User: The target is GTP pyrophosphokinase, possibly only one domain of it, an enzyme that makes the bacterial alarm signal (p)ppGpp. The binder is an antibody Fv.
Target sequence: MTQNKVELAEKLSKESHQGQKYGPHDYFDYHIKGVVNSLIEHQFSEIYIITALLHDSVEDTPLTLDKIESIFGKEVRDAVDALTKRETETREEYLIRCSLNPIARVVKLHDAAFNAHNSHKENNQSRVDYYLQTMLAVSTAQDRLG
Starting design, VH and VL: VH: QVQLQQSRAELARPGASVKMSCKASGYTFTSYDIQWVKQRPGQALEWIGYIIPKNGRTKNNQKFKDKATLTADKSSSTAYMQLSSLTSDDSAVYYCARYSGYLDYWGQGTTLTVSS VL: DIVLTQSPAILSVTPGDSVSLSCRASQSIYKILHWYQQRSHESPRLLITYASRLQSGIPSRFSGNGSGTDFTLNINSVETEDFGMYFCQQHLFYPITFGGGTKLEIK

The two are predicted to dock like this:
């Protein structure tokens, strides 16, 4: 992956999330970039950063998995797919499927950590506990499958 | 089978407004976006904008920002486009198309004629 | 906006000829280029996605290639039903843009 691919993913993600909010904050500038910055701080490579930039884009925007694959390749496409909850899945089924993709697992952990931290800042302990349980489920899912 | 049935031809005067419809059938309406395209006689296709029926979000080509308003009614599986402040430049065929990464199914088109 | 330039504007051929239609993008669009056919008084019909993926139900005499800025639609042994307009379309970023078209007409 080149630097041009990270910039391309940023532009696509920003275009996709235009007008979306995360509480009082812009969704892209606050949530997406917050997760990306966490991955950068932990020195994850570009494929993780690109995946995090795109991880919520397919669910609620015109951006498709086929377009992602055409630009970024199958490995990114499969990671974004693993991070996209399906309407027919329970939360447990989703978290197991997400954990089976090594890139998606890492991105989901950083996503949940961001949400837990934000919930802590809002003094919402119920949501803190929810996201900590998410991190535990993702971290242990493969151990439970054998 | 997927079908997009558009409303009939419109004749309008300059300054008026018209509202066209695009009724979808043969698929789950909320699972795909509807894109709108303009074609003047003998000219290229121009993208107007899209609507996401699931949540009502829209995006317009900047060129059509103050011209076209896109809406959808989930209960009738119908997308709408309203064109305002009509001029002769708005005379064209208008298509709706289903979006799945590309425009895979197109309506038959609605012809708008704006004449003084 | 990404400009798509199609050439030639008009291509006059005899049925049985093989032809190539060109589409050039003003910047790299990777493979995010789709081809449509529009017969007289009809709506467009999707032929090719992502530069080279042939759509279900489209005859195998149609093919596409290209990446980046230069793209080609090929028709091997033109049939009488192939006459009409052909448009390329990009969707790397909004706005979606179309080429000006190539008219394929009988000689």
């Amino acid at each position: 992956m080149t630097q041009n691919k990270v910039e391309l993913a940023e532009k696509l993600s920003k275009e996709s999330h235009q007008g979306q909010k995360y509480g009082p904050h812009d969704y892209f500038d606050y949530h997406i970039k917050g997760v990306v910055n966490s991955l950068i701080e932990h020195q994850f490579s570009e494929i993780y950063i690109i995946t995090a930039l795109l991880h919520d884009s397919v669910e609620d925007t015109p951006l498709t998995l086929d377009k992602i694959e055409s630009i970024f390749g199958k490995e990114v496409r499969d990671a974004v797919d693993a991070l996209t909850k399906r309407e027919t899945e329970t939360r447990e089924e989703y978290l197991i499927r997400c954990s089976l993709n090594p890139i998606a697992r890492v991105v989901k952990l950083h996503d949940a950590a961001f949400n837990a931290h934000n919930s802590h800042k809002e003094n919402n302990q119920s949501r803190v506990d929810y996201y900590l349980q998410t991190m535990l489920a993702v971290s242990t899912a493969q151990d439970r499958l054998g | 089978q997927v079908q997009l049935q558009q409303s009939r031809a419109e004749l309008a005067r300059p300054g008026a407004s018209v509202k066209m419809s695009c009724k979808a059938s043969g698929y789950t309406f909320t699972s795909y976006d509807i894109q709108w395209v303009k074609q003047r006689p003998g000219q290229a296709l121009e993208w107007i904008g899209y609507i996401i029926p699931k949540n009502g979000r829209t995006k317009n080509n900047q060129k059509f920002k103050d011209k076209a308003t896109l809406t959808a009614d989930k209960s009738s599986s119908t997308a709408y486009m309203q064109l305002s402040s009509l001029t002769s430049d708005d005379s064209a065929v208008y298509y709706c198309a289903r979006y799945s990464g590309y425009l895979d199914y197109w309506g038959q088109g609605t012809t708008l004629t704006v004449s003084s | 906006d990404i400009v798509l330039t199609q050439s030639p504007a008009i291509l006059s051929v005899t049925p049985g000829d093989s032809v190539s239609l060109s589409c050039r993008a003003s910047q790299s669009i990777y493979k995010i280029l789709h081809w449509y056919q529009q017969r007289s008084h009809e709506s467009p019909r999707l032929l090719i996605t992502y530069a080279s993926r042939l759509q279900s139900g489209i005859p195998s005499r149609f093919s596409g290639n290209g990446s980046g800025t230069d793209f080609t639609l090929n028709i091997n042994s033109v049939e009488t039903e192939d006459f009409g307009m052909y448009f390329c379309q990009q969707h790397l970023f909004y706005p979606i843009t179309f080429g000006g078209g190539t008219k394929l007409e009988i000689k």
What does the binder sit on?

Model: It sits on a mostly helical face of the target. The helices supply L8, K11, L12 and E15 on one side and D66, K67, S70 and I71 on the other; loops add Q18, T61, P62 and E87. So greasy patches lie among charged residues. The heavy chain gathers around P62, with H:K54 in a salt bridge to E87, while the light chain covers the helices. Numbering is sequential along each chain. Everything here, structures and rankings alike, is output from a structure prediction model, and no experiment has checked it.

User: Take H:Y50→K/L:I32→V/L:Y50→R/L:F93→Y as the first design. What happens?

Model: In the starting design, H:Y50 lies against the target's P62, L:I32 against I71, and L:F93 in the pocket of L8, K11, L12 and E15. L:Y50 covers D66, K67 and S70, and its side chain hydrogen-bonds to the backbone of K67. With all four replaced, the design is strongly disfavored by the calculation, and the model finds no trustworthy placement for it. Swapping aromatic surface for charge at two positions may contribute, but the four can't be separated. The start remains the running best.

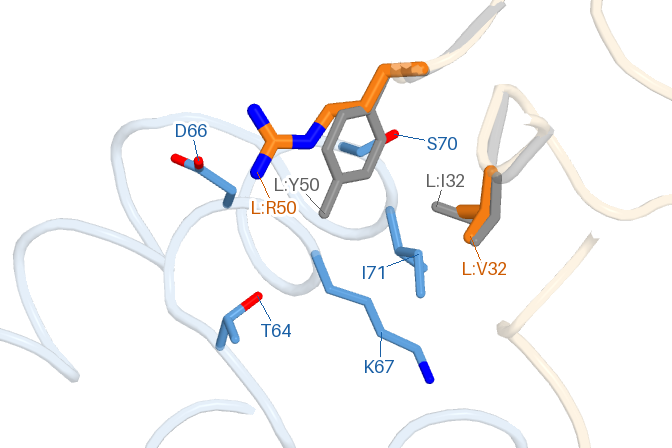
L:Y50→R and L:I32→V, laid onto the earlier design's pose, near target residues T64, D66, K67, S70 and I71; the old side chains are gray, the new ones orange and the target's residues blue. Dashes in these pictures mark polar contacts in a single prediction; the text counts only contacts that most of the models share.

User: And H:S100→P/L:Y50→D/L:F93→H/L:Y94→K?

Model: H:S100 makes only slight contact with the target's T64. L:Y50 and L:F93 have the roles just described, and L:Y94 rests on E15 while its backbone hydrogen-bonds to that residue. This design underperforms in silico by a wide margin, again without a dependable pose. Losing aromatic surface at three light-chain positions is a plausible cause, though no single replacement can be blamed. The running best is still the start.

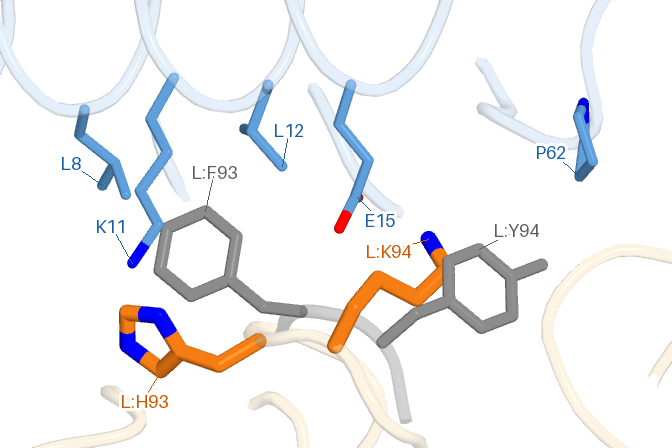
L:Y94→K and L:F93→H, laid onto the earlier design's pose, near target residues L8, K11, L12, E15 and P62.

User: What about H:K59→Q alone?

Model: H:K59 hydrogen-bonds to the target's Q18. Replacing it gives a far better predicted binder, and H:Q59 is carried forward in the new running best. The glutamine side chain now hydrogen-bonds to the backbone of E15. A neutral, polar side chain probably suits this spot better than a charged one.

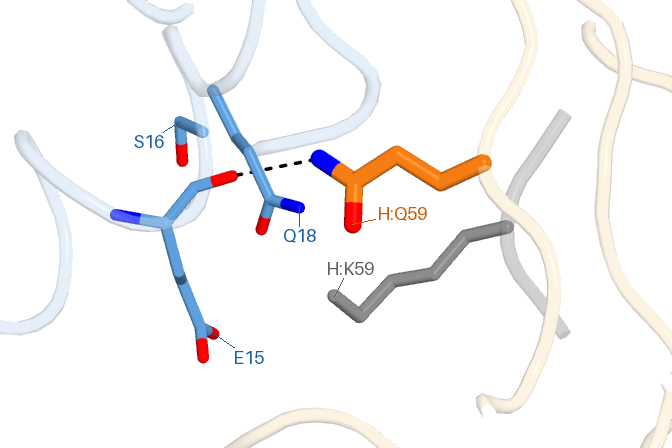
H:K59→Q near target residues E15, S16 and Q18.

User: On that background, how does L:Y50→R do by itself?

Model: The tyrosine still covers D66, K67 and S70 and bonds to the backbone of K67. The modelled interaction gets weaker with arginine. The new side chain forms a salt bridge with D66 and a hydrogen bond to S70, but its contacts with K67 are gone, and so is the bond from H:Q59 to E15. The new salt bridge apparently doesn't repay those losses. The running best keeps L:Y50.

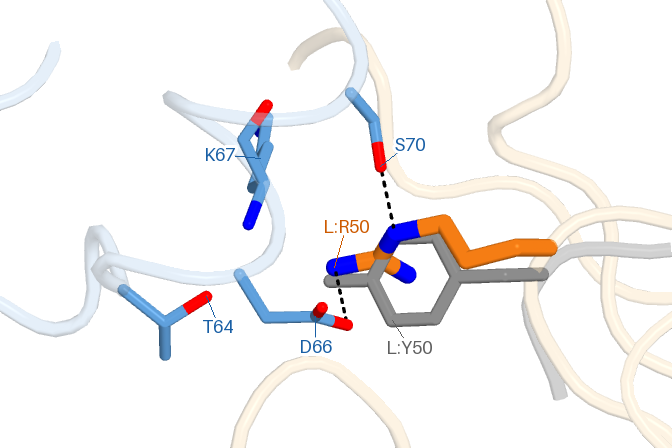
L:Y50→R near target residues T64, D66, K67 and S70.

User: Next, H:I52→D/L:I32→H?

Model: In the running best, H:I52 packs against the target's T61 and P62, and L:I32 against K67 and I71. Replacing both makes a much poorer predicted binder, with no reliable pose to inspect. Both positions trade a greasy side chain for a more polar one, which likely hurts beside P62 and I71, but the pair can't be split. Neither replacement is kept.

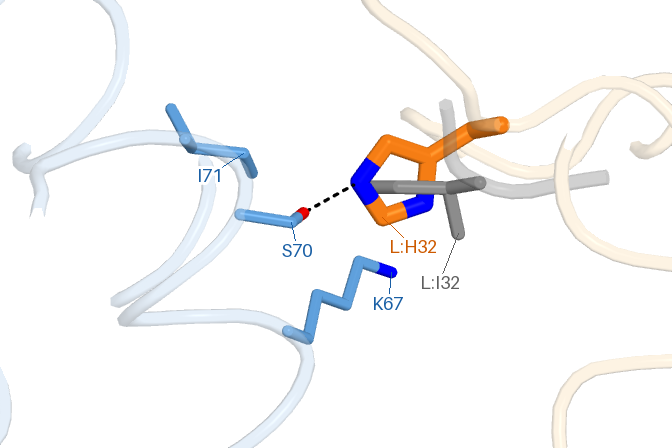
L:I32→H near target residues K67, S70 and I71.

User: Would a larger aromatic work at the light-chain tyrosine, L:Y50→W?

Model: The tyrosine offers both a ring and a hydrogen bond to the backbone of K67. Tryptophan is disfavored by the calculation. It still covers D66, K67 and S70, but that hydrogen bond disappears. Nearby, L:Y30 gains contact with I71, while L:I32 loses K67 and L:R53 loses its salt bridge with D66. Ring surface alone seems not to be enough here. The running best is unchanged.

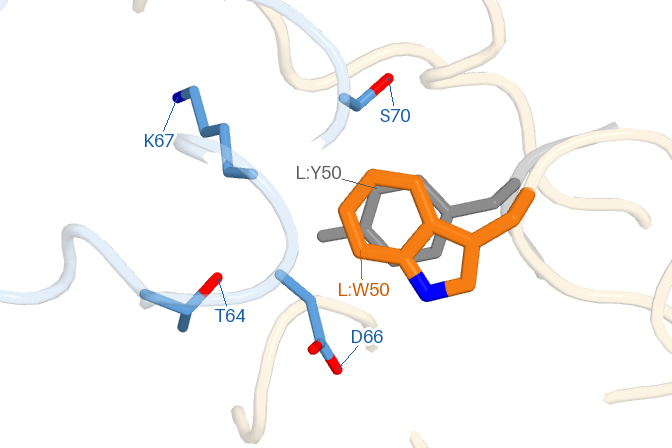
L:Y50→W near target residues T64, D66, K67 and S70.

User: Now a heavy-chain set: H:D33→S/H:Y50→W/H:I52→V/H:G101→L.

Model: H:D33, H:Y50 and H:I52 all touch the target's P62, with H:I52 also reaching T61; H:G101 only grazes T64. The set underperforms the running best heavily, and the model has no confidence in where the binder sits. With four replacements and no usable contacts, the cause stays open. None is carried forward.

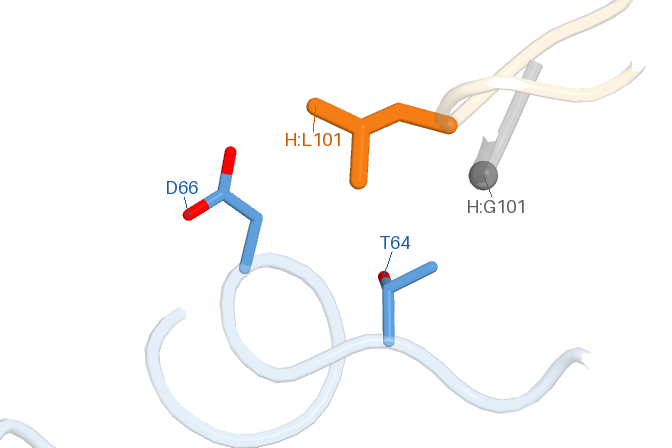
H:G101→L near target residues T64 and D66.

User: Is the ring at L:Y94 needed? Try L:Y94→L.

Model: L:Y94 packs against the target's E15 and bonds to it through its own backbone. Leucine performs about level with tyrosine in silico. It keeps both contacts, and the only loss is between H:I52 and T61. The backbone bond doesn't depend on the side chain, which may be why the change is tolerated. The running best retains L:Y94.

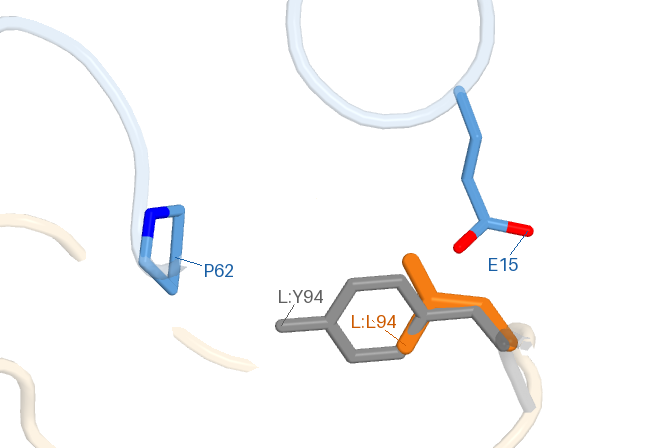
L:Y94→L near target residues E15 and P62.

User: And a small polar group at the other tyrosine, L:Y50→Q?

Model: Here the tyrosine's cover over D66, K67 and S70 is at stake, along with its bond to the backbone of K67. Glutamine makes a poorer predicted binder. It keeps only a hydrogen bond to S70, while H:Q59 shifts its bond from E15 to Q18. The lost aromatic surface is the likeliest reason. L:Y50 stays in the running best.

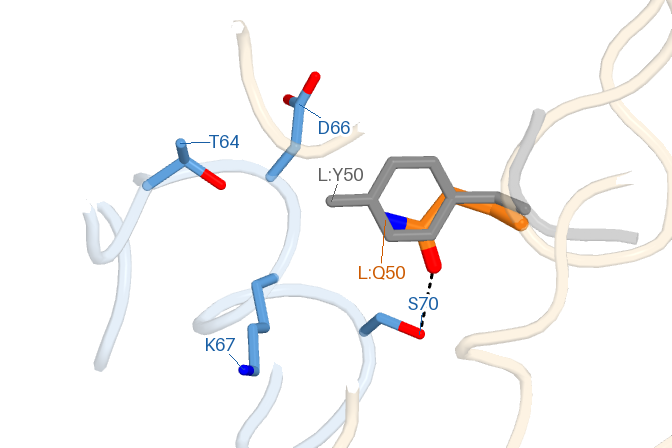
L:Y50→Q near target residues T64, D66, K67 and S70.

User: What of H:D33→P/L:I32→V/L:Y50→N/L:L92→Y?

Model: H:D33 touches the target's P62, L:I32 packs on K67 and I71, and L:Y50 plays its usual part. L:L92 lies against I71 and bonds to K67 through its backbone. The calculation ranks this design far below the running best and offers no firm pose. Losing L:Y50 probably costs something, given the single replacements there, but that needn't explain so large a drop. Nothing is carried forward.

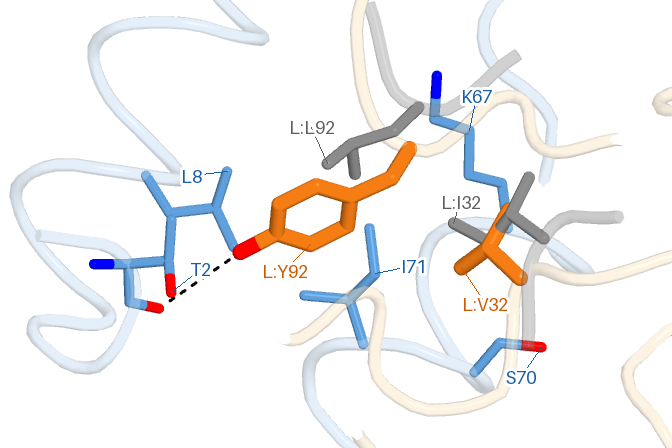
L:L92→Y and L:I32→V near target residues T2, L8, K67, S70 and I71.

User: Then L:I32→Y on its own?

Model: L:I32 is a mid-sized greasy contact for the target's K67 and I71. Tyrosine there weakens the modelled interaction drastically, and the predicted pose is no longer reliable. As this is the only replacement, the drop belongs to it; the ring is probably too bulky for the space. L:I32 stays.

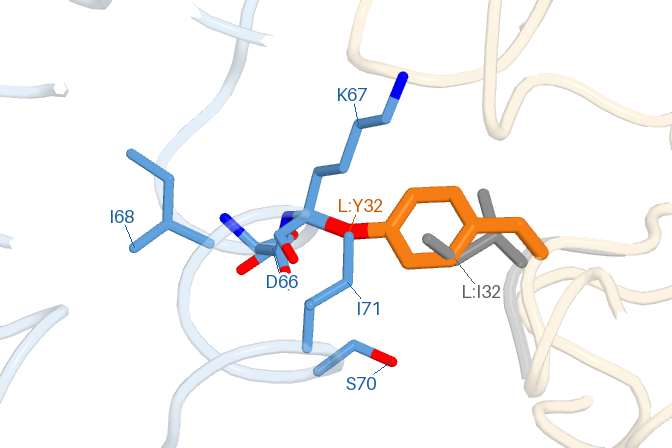
L:I32→Y near target residues D66, K67, I68, S70 and I71.

User: How about H:D33→V/L:H91→D?

Model: H:D33 sits against the target's P62, and L:H91 bonds to K67 through its backbone. The pair outperforms the running best in silico and replaces it, so H:V33 and L:D91 join H:Q59. Both residues keep their listed contacts, though H:Q59 loses its bond to E15. A greasy valine beside proline, or an acid near a lysine, could each help; the contacts don't say which does.

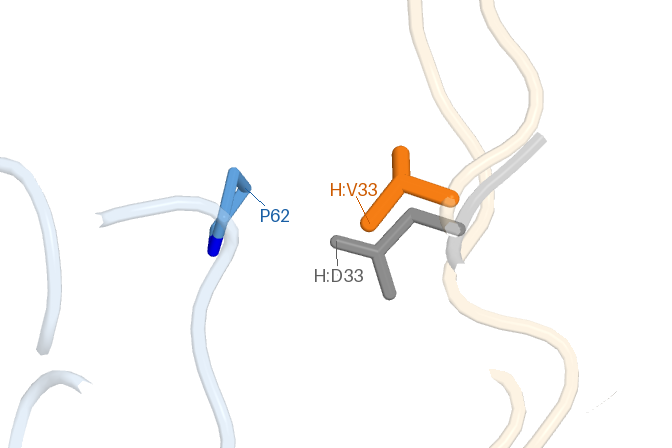
H:D33→V near target residue P62.

User: Does L:I32→V matter when tried alone?

Model: The isoleucine packs on the target's K67 and I71. Valine makes next to no difference to the prediction and holds the same two contacts. It is only slightly smaller and just as greasy, which fits. The running best keeps isoleucine for now.

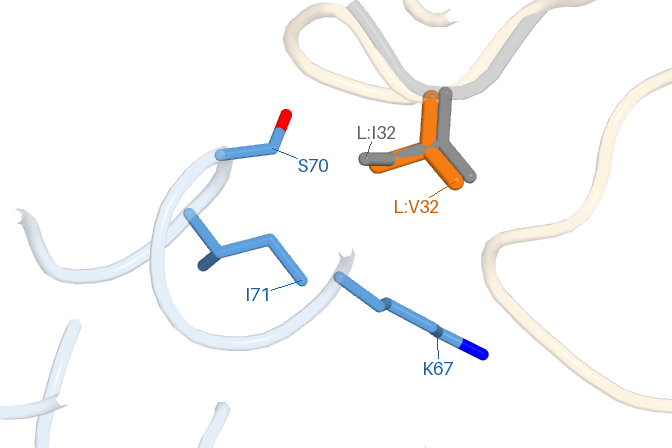
L:I32→V near target residues K67, S70 and I71.

User: Next, H:Y50→W/H:N55→T/H:Y99→L/L:D91→T?

Model: H:Y50 and H:Y99 both pack on the target's P62, H:N55 lies close to D60, and L:D91 bonds to K67 through its backbone. Together the replacements give a poorer predicted binder. H:W50 and H:L99 still reach P62, and L:T91 keeps the backbone bond. However, H:T55 has no lasting contact, and H:I52 loses both T61 and P62, while L:Y50 gains a hydrogen bond to T64. Disturbed packing around P62 may be the reason, but no one replacement can be singled out. The running best stands.

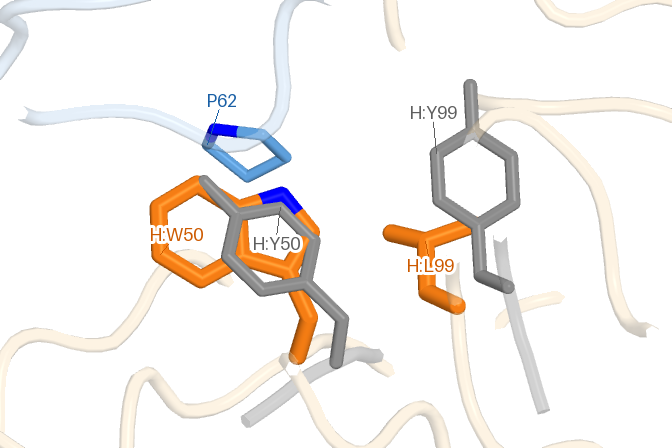
H:Y50→W and H:Y99→L near target residue P62.

User: And H:S100→D/L:I29→V/L:I32→V/L:R53→K?

Model: H:S100 just reaches the target's T64, L:I29 has no steady contact, L:I32 packs on K67 and I71, and L:R53 forms a salt bridge with D66. The set is favored by the calculation, and all four replacements enter the new running best. H:D100 and L:V32 keep the old contacts, and L:K53 loses the salt bridge. Elsewhere, H:Q59 regains its bond to the backbone of E15, and L:F93 also packs on E15. L:I32→V is neutral alone, so the gain probably comes from the others or from the combination; the contacts don't settle it.

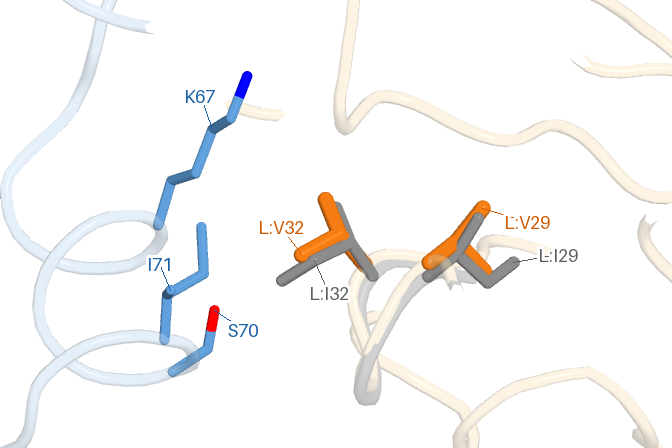
L:I32→V and L:I29→V near target residues K67, S70 and I71.

User: Which design is best overall?

Model: That last one, which is predicted to be far better than the start. It carries H:D33→V/H:K59→Q/H:S100→D/L:I29→V/L:I32→V/L:R53→K/L:H91→D.
Final design, VH and VL: VH: QVQLQQSRAELARPGASVKMSCKASGYTFTSYVIQWVKQRPGQALEWIGYIIPKNGRTQNNQKFKDKATLTADKSSSTAYMQLSSLTSDDSAVYYCARYDGYLDYWGQGTTLTVSS VL: DIVLTQSPAILSVTPGDSVSLSCRASQSVYKVLHWYQQRSHESPRLLITYASKLQSGIPSRFSGNGSGTDFTLNINSVETEDFGMYFCQQDLFYPITFGGGTKLEIK

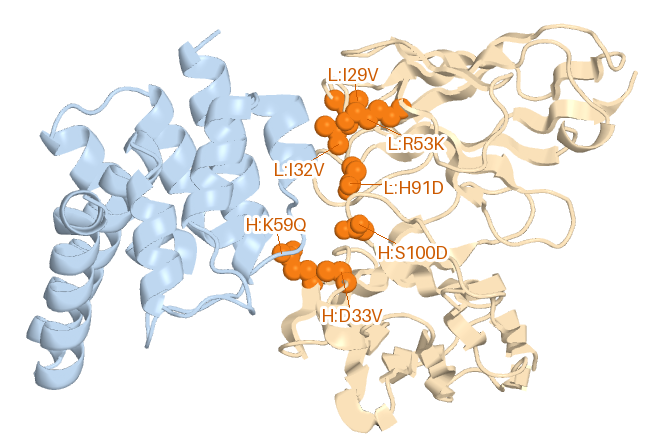
The whole final complex, with the target pale blue, the binder pale orange and the side chains that differ from the start as orange spheres.

User: So what does this target want from a binder?

Model: The clearest preference is at L:50. The predictions favor tyrosine, which combines a ring with a hydrogen bond to the backbone of K67; arginine, tryptophan and glutamine each lose that bond and rank lower. L:32 needs a compact greasy side chain against K67 and I71: isoleucine and valine serve equally, and tyrosine should be avoided. At H:59, neutral glutamine is strongly preferred to lysine. L:94 accepts tyrosine or leucine against E15.

Other lessons are less certain because the edits came together. Around P62, the best design uses H:V33, H:Y50, H:I52 and H:Y99, so greasy and aromatic side chains look suitable, and an acid at H:52 looks risky. L:F93 fills the pocket of L8, K11, L12 and E15, and both designs that replace it fail badly in the predictions, though always with other changes. Aspartate at L:91 and H:100 appears only in improved designs, never alone. The salt bridge from L:R53 to D66 seems dispensable, since the best design lacks it.